The target is the Activator of Hsp90 ATPase homologue 1/2-like C-terminal domain-containing protein from Sphingobacterium.

Target sequence: MKHKDQPVKKLVSVILVEKQLADVWKYWNDADAIMQWNIPFDDWHCPAAGIDFREGGMFNFRMEQKNSREGFDYVGVYDEIIWMESIESNSGGRKCIVEFQAIDNNTIIRETFDPDPFTSLDLQQSFTDGVLLSFKKFIENKSL

Starting design, a 67-residue minibinder: SKAAEKSAELQKRVARLLLERSGHPRAPEILEEAERRIQAALDAGADEDERLRVFNAVLRDIDELTQ

This is the structural model for those sequences.
Amino acid sequence: MKHKDQPVKKLVSVILVEKQLADVWKYWNDADAIMQWNIPFDDWHCPAAGIDFREGGMFNFRMEQKNSREGFDYVGVYDEIIWMESIESNSGGRKCIVEFQAIDNNTIIRETFDPDPFTSLDLQQSFTDGVLLSFKKFIENKSL
Amino acid sequence: SKAAEKSAELQKRVARLLLERSGHPRAPEILEEAERRIQAALDAGADEDERLRVFNAVLRDIDELTQ
Repeated sequence: MKHKDQPVKKLVSVILVEKQLADVWKYWNDADAIMQWNIPFDDWHCPAAGIDFREGGMFNFRMEQKNSREGFDYVGVYDEIIWMESIESNSGGRKCIVEFQAIDNNTIIRETFDPDPFTSLDLQQSFTDGVLLSFKKFIENKSL
Repeated sequence: SKAAEKSAELQKRVARLLLERSGHPRAPEILEEAERRIQAALDAGADEDERLRVFNAVLRDIDELTQ
């Protein structure tokens, strides 16, 4: 009898970005761009982002509600970076893997992560989906 | 609209390419369902946000089936 891995409590978000991989990679990993696109919901923003983009480097994204100082710091470490393919990171013992796949002149981004056990899975899924959608709109709609 | 039709054709092409690369034995059946969902949103006059939600769900389903 073959044991199957239990479905893990990982969440997956996937999006098609209609830009070439080189552009997606550049803006995904640019601190100034991160402050513009890292928006899960309309009433949030990312007023500060710092990254040391190398294996073993740290990142810190400040996430705040627009009309208050309420928010949190998302802090982690880059465990593995495979150039223009994937980024593995860890935040508080929770793993996140972002994968980039070229498809014609477009890019599929797949983000797989360990959920926070104290927040509903639906909310975490919406948060992540919202961030990916914000990134898509940021990079595709530069003429808005 | 023309833009919505072009977006739907791109979405179907992407679904096809992903399933072909996966080598999944049921890829033709999965693709037919994906194309049906994409087309139905277009035919229903769904706005851009809803069409994107439909396609993102299609992508997630393809990803789950081809892991």

Every structure and every change in binding described here is computed, not measured.

## V14M

V14M in the binder: keep or toss? Toss; predicted binding worsens sharply, and the starting design remains the best so far. This valine, on the binder's first helix, rests against the target's L16 and I103. Methionine keeps both and reaches target I108, but binder L18 and L59 lose touch with I108, and binder R21 loses its hydrogen bond to the backbone of target A102. The longer chain seems to crowd out its neighbours.

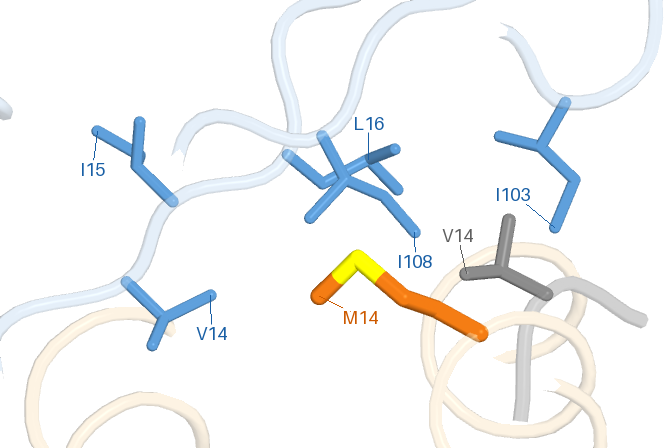
Binder V14M, with the old side chain gray, the new one orange, and target V14, I15, L16, I103 and I108 blue. In every panel, a dashed line is a polar contact in that particular model; the text counts only contacts that most of the models share.

## L17N

Is L17N likely to make the binder stickier? No, it is predicted to be less sticky. Both the leucine and the asparagine touch target I103 from the first helix. The contact survives, but a polar amide is probably a poorer partner for a hydrophobic isoleucine.

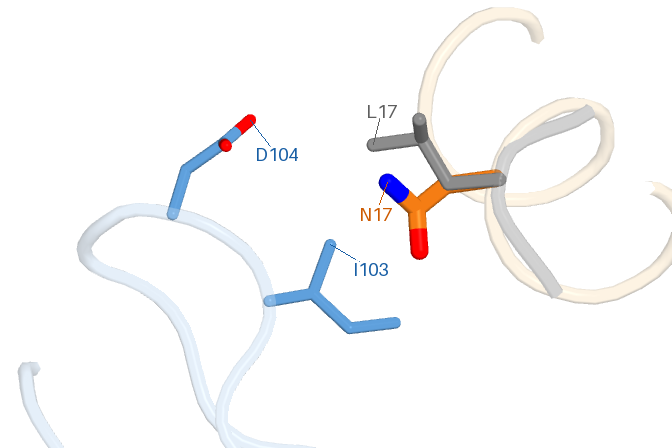
L17N beside target I103 and D104.

## F55I

Would you keep the F55I mutant or drop it? Drop it; modelled binding suffers badly. The phenylalanine, on the third helix, lies against target L16, whereas isoleucine finds no lasting partner. The binder shifts, its L59 leaving target I15 and I108 and its D63 leaving target V14. Being hydrophobic is apparently not enough without the ring's reach and shape.

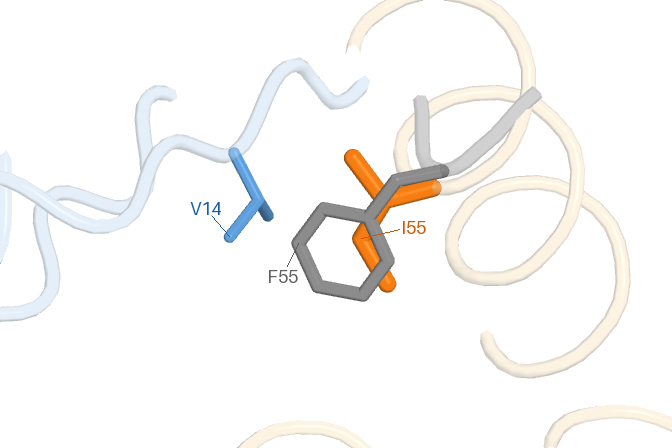
F55I near target V14, with the old binder laid onto the new pose.

## L59R

What is your best estimate: does L59R strengthen, weaken or preserve binding? It weakens it greatly, by this prediction. From the third helix, L59 nestles among the target's V14, I15 and I108. With arginine, the binder cannot be placed reliably, so there are no new contacts to read. Burying a charge in that hydrophobic patch is a plausible cost.

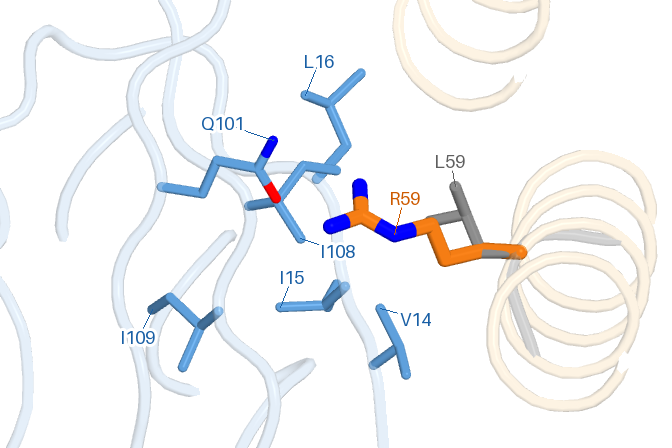
L59R laid onto the earlier design's pose, with target V14, I15, L16, Q101, I108 and I109.

## R13E

Could you say whether R13E is a favourable change? It is predicted to be unfavourable. R13, on the first helix, forms a salt bridge with target D104, while glutamate makes no steady contact, as might be expected of one acid facing another. Binder L18 also loses target I108, and binder R21 its bond to target A102.

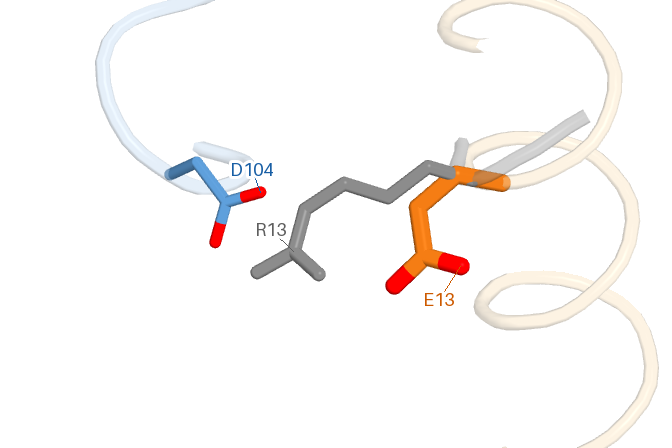
R13E beside target D104.

## L10E

Would the L10E mutant bind less well than the best design so far? Yes, far less well in the model. L10, on the first helix, lies against target L16 and E18. Glutamate gives up both for a hydrogen bond to target N106. That bond probably cannot repay the lost hydrophobic contact, especially with a negative charge now near E18.

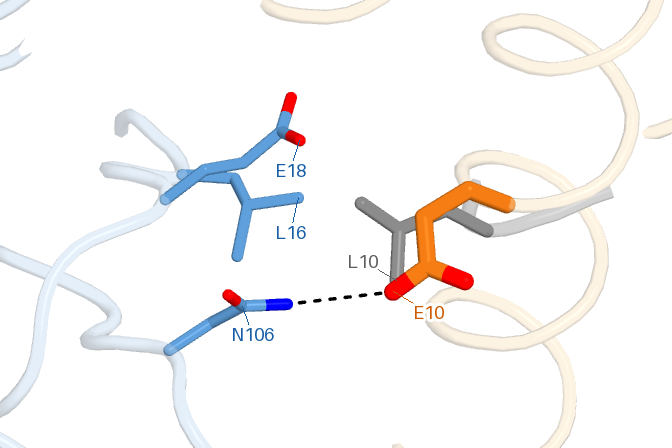
L10E with target L16, E18 and N106.

## L59Q

Keep or toss L59Q? Toss; computed binding is much worse. As with arginine, the leucine's contacts with target V14, I15 and I108 give way to a complex too uncertain to interpret. Glutamine is neutral, so charge alone cannot explain both results. The loss of a well-fitted hydrophobic side chain could.

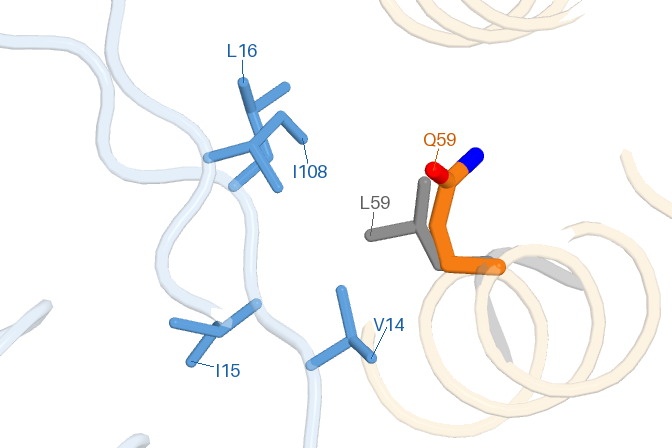
L59Q laid onto the earlier design's pose, with target V14, I15, L16 and I108.

## V14Y

Should V14Y make the binder stickier? No, the prediction is less sticky. Tyrosine keeps the valine's contact with target I103 but trades L16 for Q101 and I108. The binder moves: its L17 and L18 come off target I103, its L17 and R21 meet Q101, and its L10 swaps target E18 for N106. Taken with methionine, this suggests that binder position 14 suits a small side chain.

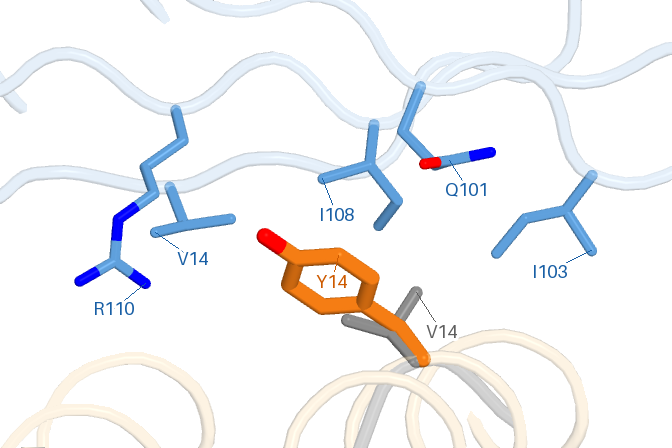
Binder V14Y with target V14, Q101, I103, I108 and R110, the old binder laid onto the new pose.

## L18F

Do we keep L18F or drop it? Drop it; predicted binding falls steeply. L18, on the first helix, touches target I103 and I108, but phenylalanine meets target V14 instead. Binder V14 gains target I108, binder R21 moves its hydrogen bond from A102 to Q101, and binder L59 loses I15 and I108. The ring seems too bulky for this closely fitted cluster.

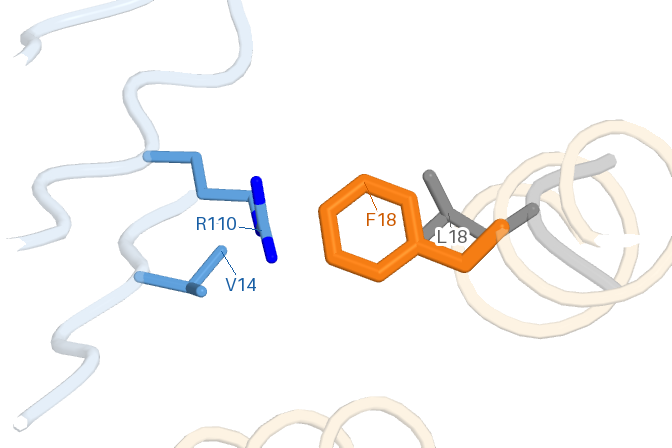
L18F with target V14 and R110, the old binder laid onto the new pose.

## A8V

Would you guess that A8V strengthens, weakens or preserves binding? It roughly preserves it, by the computed estimate. Neither side chain at this first-helix position makes steady contact with the target, which probably explains the indifference. The alanine stays.

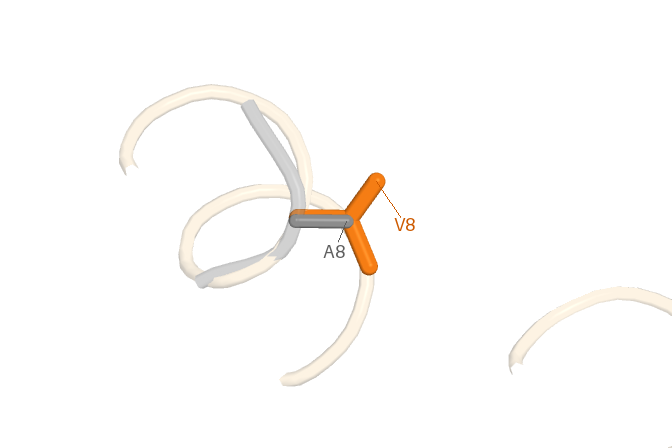
A8V, with no target residue close enough to be drawn.

## R21T

Is R21T a favourable change for binding? No, it is modelled as unfavourable. Arginine reaches from the first helix to form a hydrogen bond with the backbone of target A102. Threonine holds on to nothing across the interface, presumably because it is too short.

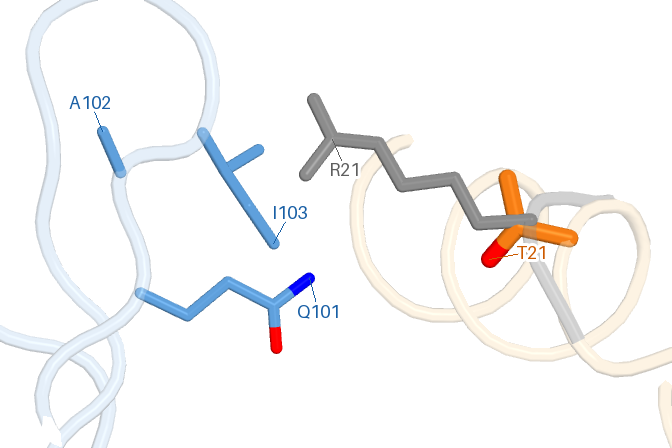
R21T with target Q101, A102 and I103.

## L18M

Would the L18M mutant bind less well than the best design so far? Yes, it is expected to. Methionine keeps the leucine's contact with target I103 but loses I108, and binder L52 parts from target K136. Neither this flexible chain nor the earlier ring reproduces the leucine's contacts, so its branched shape appears to matter.

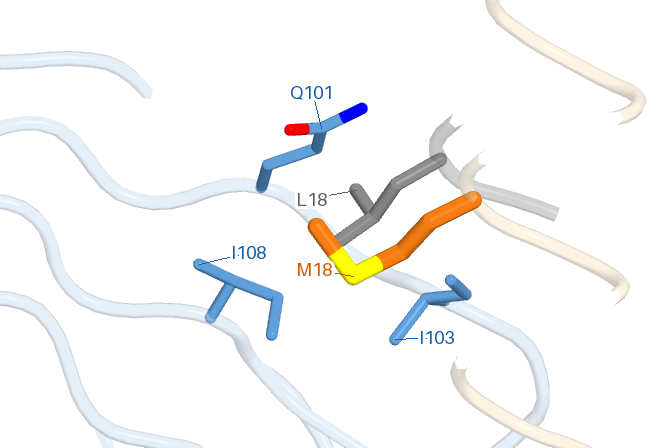
L18M with target Q101, I103 and I108.

## L59Y

L59Y: keep or toss? Toss; predicted binding worsens greatly. Tyrosine still touches target V14, but meets R110 in place of I15 and I108. The binder shifts and picks up contacts elsewhere, while its L18 loses target I103 and I108 and its R21 loses the bond to A102. A large ring seems to fit this site no better than the polar chains do.

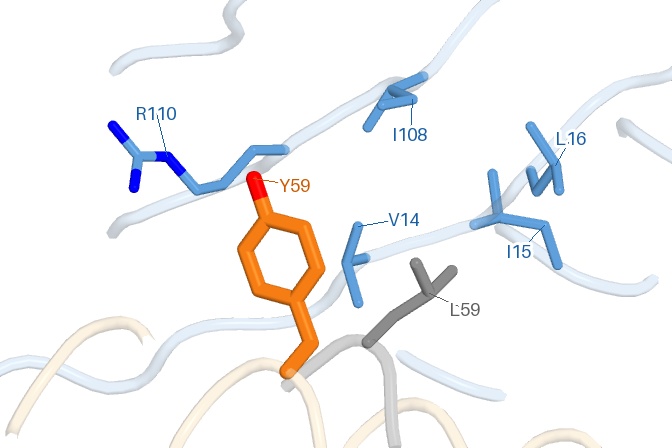
L59Y with target V14, I15, L16, I108 and R110.

## R13Y

Is R13Y likely to give a stickier binder? No, a less sticky one, in the model. Tyrosine touches target D104 and forms a hydrogen bond with it, but the salt bridge is gone. As with glutamate, binder L18 loses target I108 and binder R21 its bond to A102. Both results suggest that a positive charge belongs opposite D104.

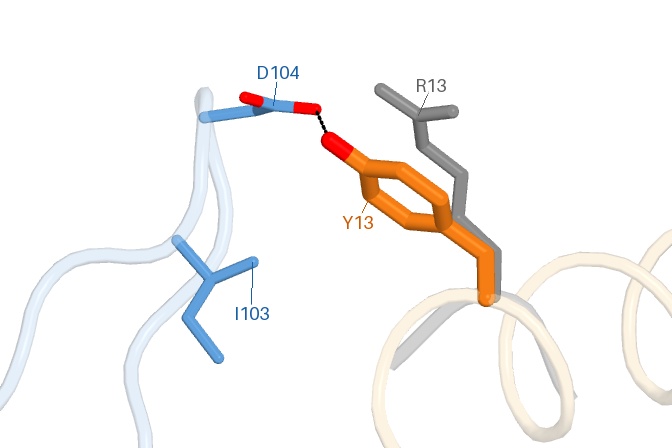
R13Y beside target I103 and D104.

## L52F

Would you keep the L52F mutant? Drop it; computed binding suffers. From the third helix, both side chains touch L133 and K136 on a target helix, and binder D63 loses target V14. The extra bulk may nudge the binder's helix, though the contacts give no clear explanation.

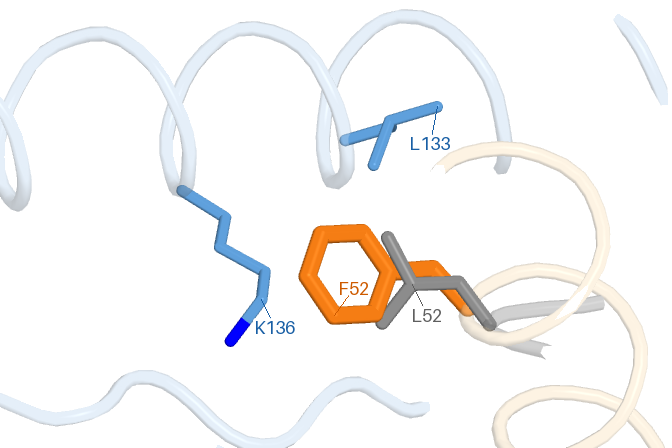
L52F with target L133 and K136.

## K2R

What is your estimate for K2R: stronger, weaker or preserved binding? Preserved, more or less, by this prediction. One positive residue replaces another at the start of the first helix, and neither has a lasting partner on the target. The starting design is still the best so far.

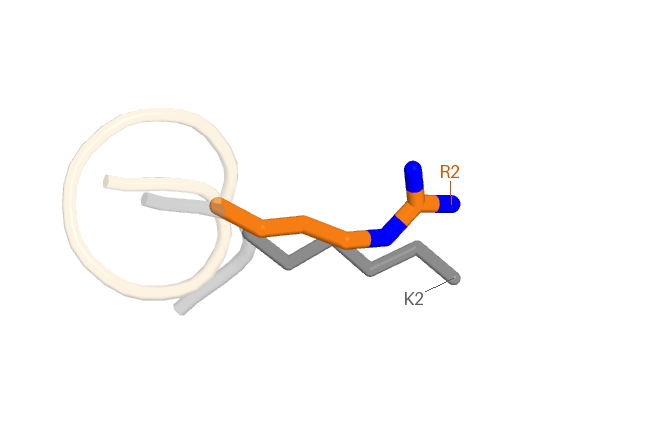
K2R, with no target residue near enough to be shown.

## N56S

Could you say whether N56S favours binding? Yes, it is predicted to, and this mutant becomes the best design so far. The asparagine, on the third helix, only grazes target V14 and I15. Serine forms a hydrogen bond to the backbone of target V14, although binder D63 loses contact with that residue. A short side chain with a hydroxyl seems well suited to reaching the strand's backbone at close quarters.

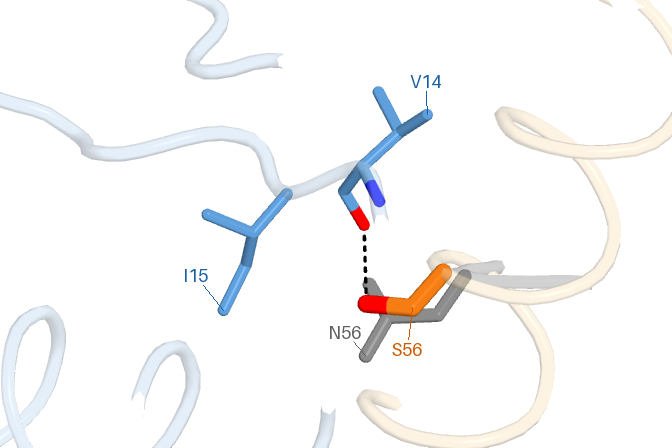
N56S beside target V14 and I15.

## L65Q

With L65Q added, would the binder hold less well than with N56S alone? No, it is predicted to bind better, and both mutations go forward. Neither leucine nor glutamine at this third-helix position steadily touches the target. Elsewhere, binder R60 gains target V14, while binder L59 loses I15 and L16. These contacts do not explain the improvement.

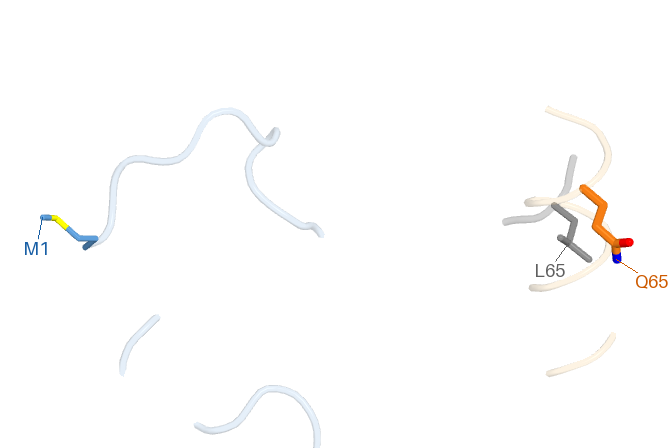
L65Q with target M1.

## L52T

L52T, on top of N56S and L65Q: keep or toss? Keep; predicted binding improves. In the best design so far, L52 touches only target K136, whereas threonine touches I15, L133 and K136. Binder D49 also gains target L133. The smaller side chain may let the third helix settle closer, which would fit the poorer result with phenylalanine. The gain comes even though binder E48 approaches the like-charged target E140 and binder R21 loses its bond to A102.

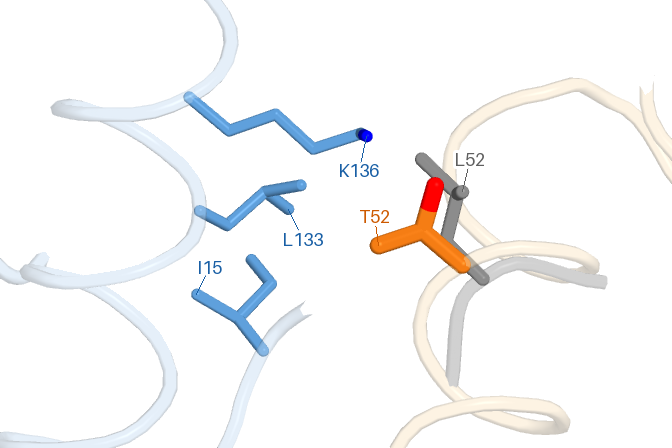
L52T with target I15, L133 and K136.

## What the target wants

The best design overall carries L52T, N56S and L65Q. It is predicted to bind far better than the starting design, through a confidently modelled interface.

Final sequence: SKAAEKSAELQKRVARLLLERSGHPRAPEILEEAERRIQAALDAGADEDERTRVFSAVLRDIDEQTQ

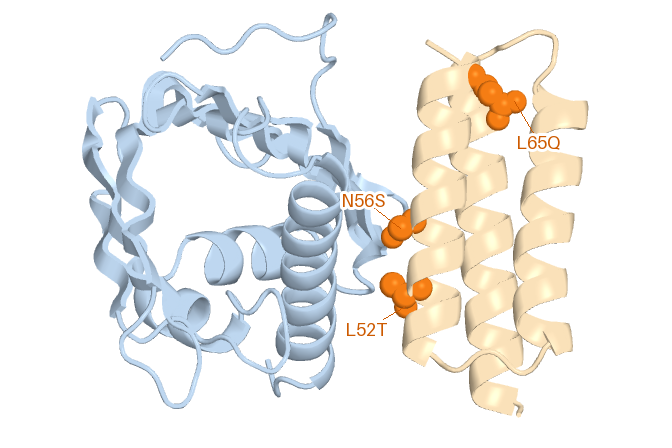
The final complex, with the target pale blue, the binder pale orange, and the side chains changed by L52T, N56S and L65Q as orange spheres.

So what does this target want from a binder? The predictions favour closely fitted hydrophobic side chains over the strands that carry its V14, I15, L16, I103 and I108. On the binder, that means leucines at 10, 17, 18 and 59, a small valine at 14 and a phenylalanine ring at 55.

Around that core, they favour arginine at binder position 13, opposite target D104, and arginine over threonine at 21, which ends up against target I103. Salt bridges from binder D49 to target K137 and from binder D63 to target R110 appear in both the starting and final designs, though no mutant tests them. On the third helix, small side chains do well: serine at 56 bonds to the target's backbone, and threonine at 52 touches both strand and helix. Glutamine is favoured at 65 for no evident reason, while the mutations at 2 and 8 make little difference.

The predictions argue against polar or charged replacements for the core leucines, extra bulk at 14, 18, 52 or 59, and giving up the ring at 55 or the positive charge at 13. They also warn against judging a side chain by its new contacts alone, since it can gain them while its neighbours lose theirs.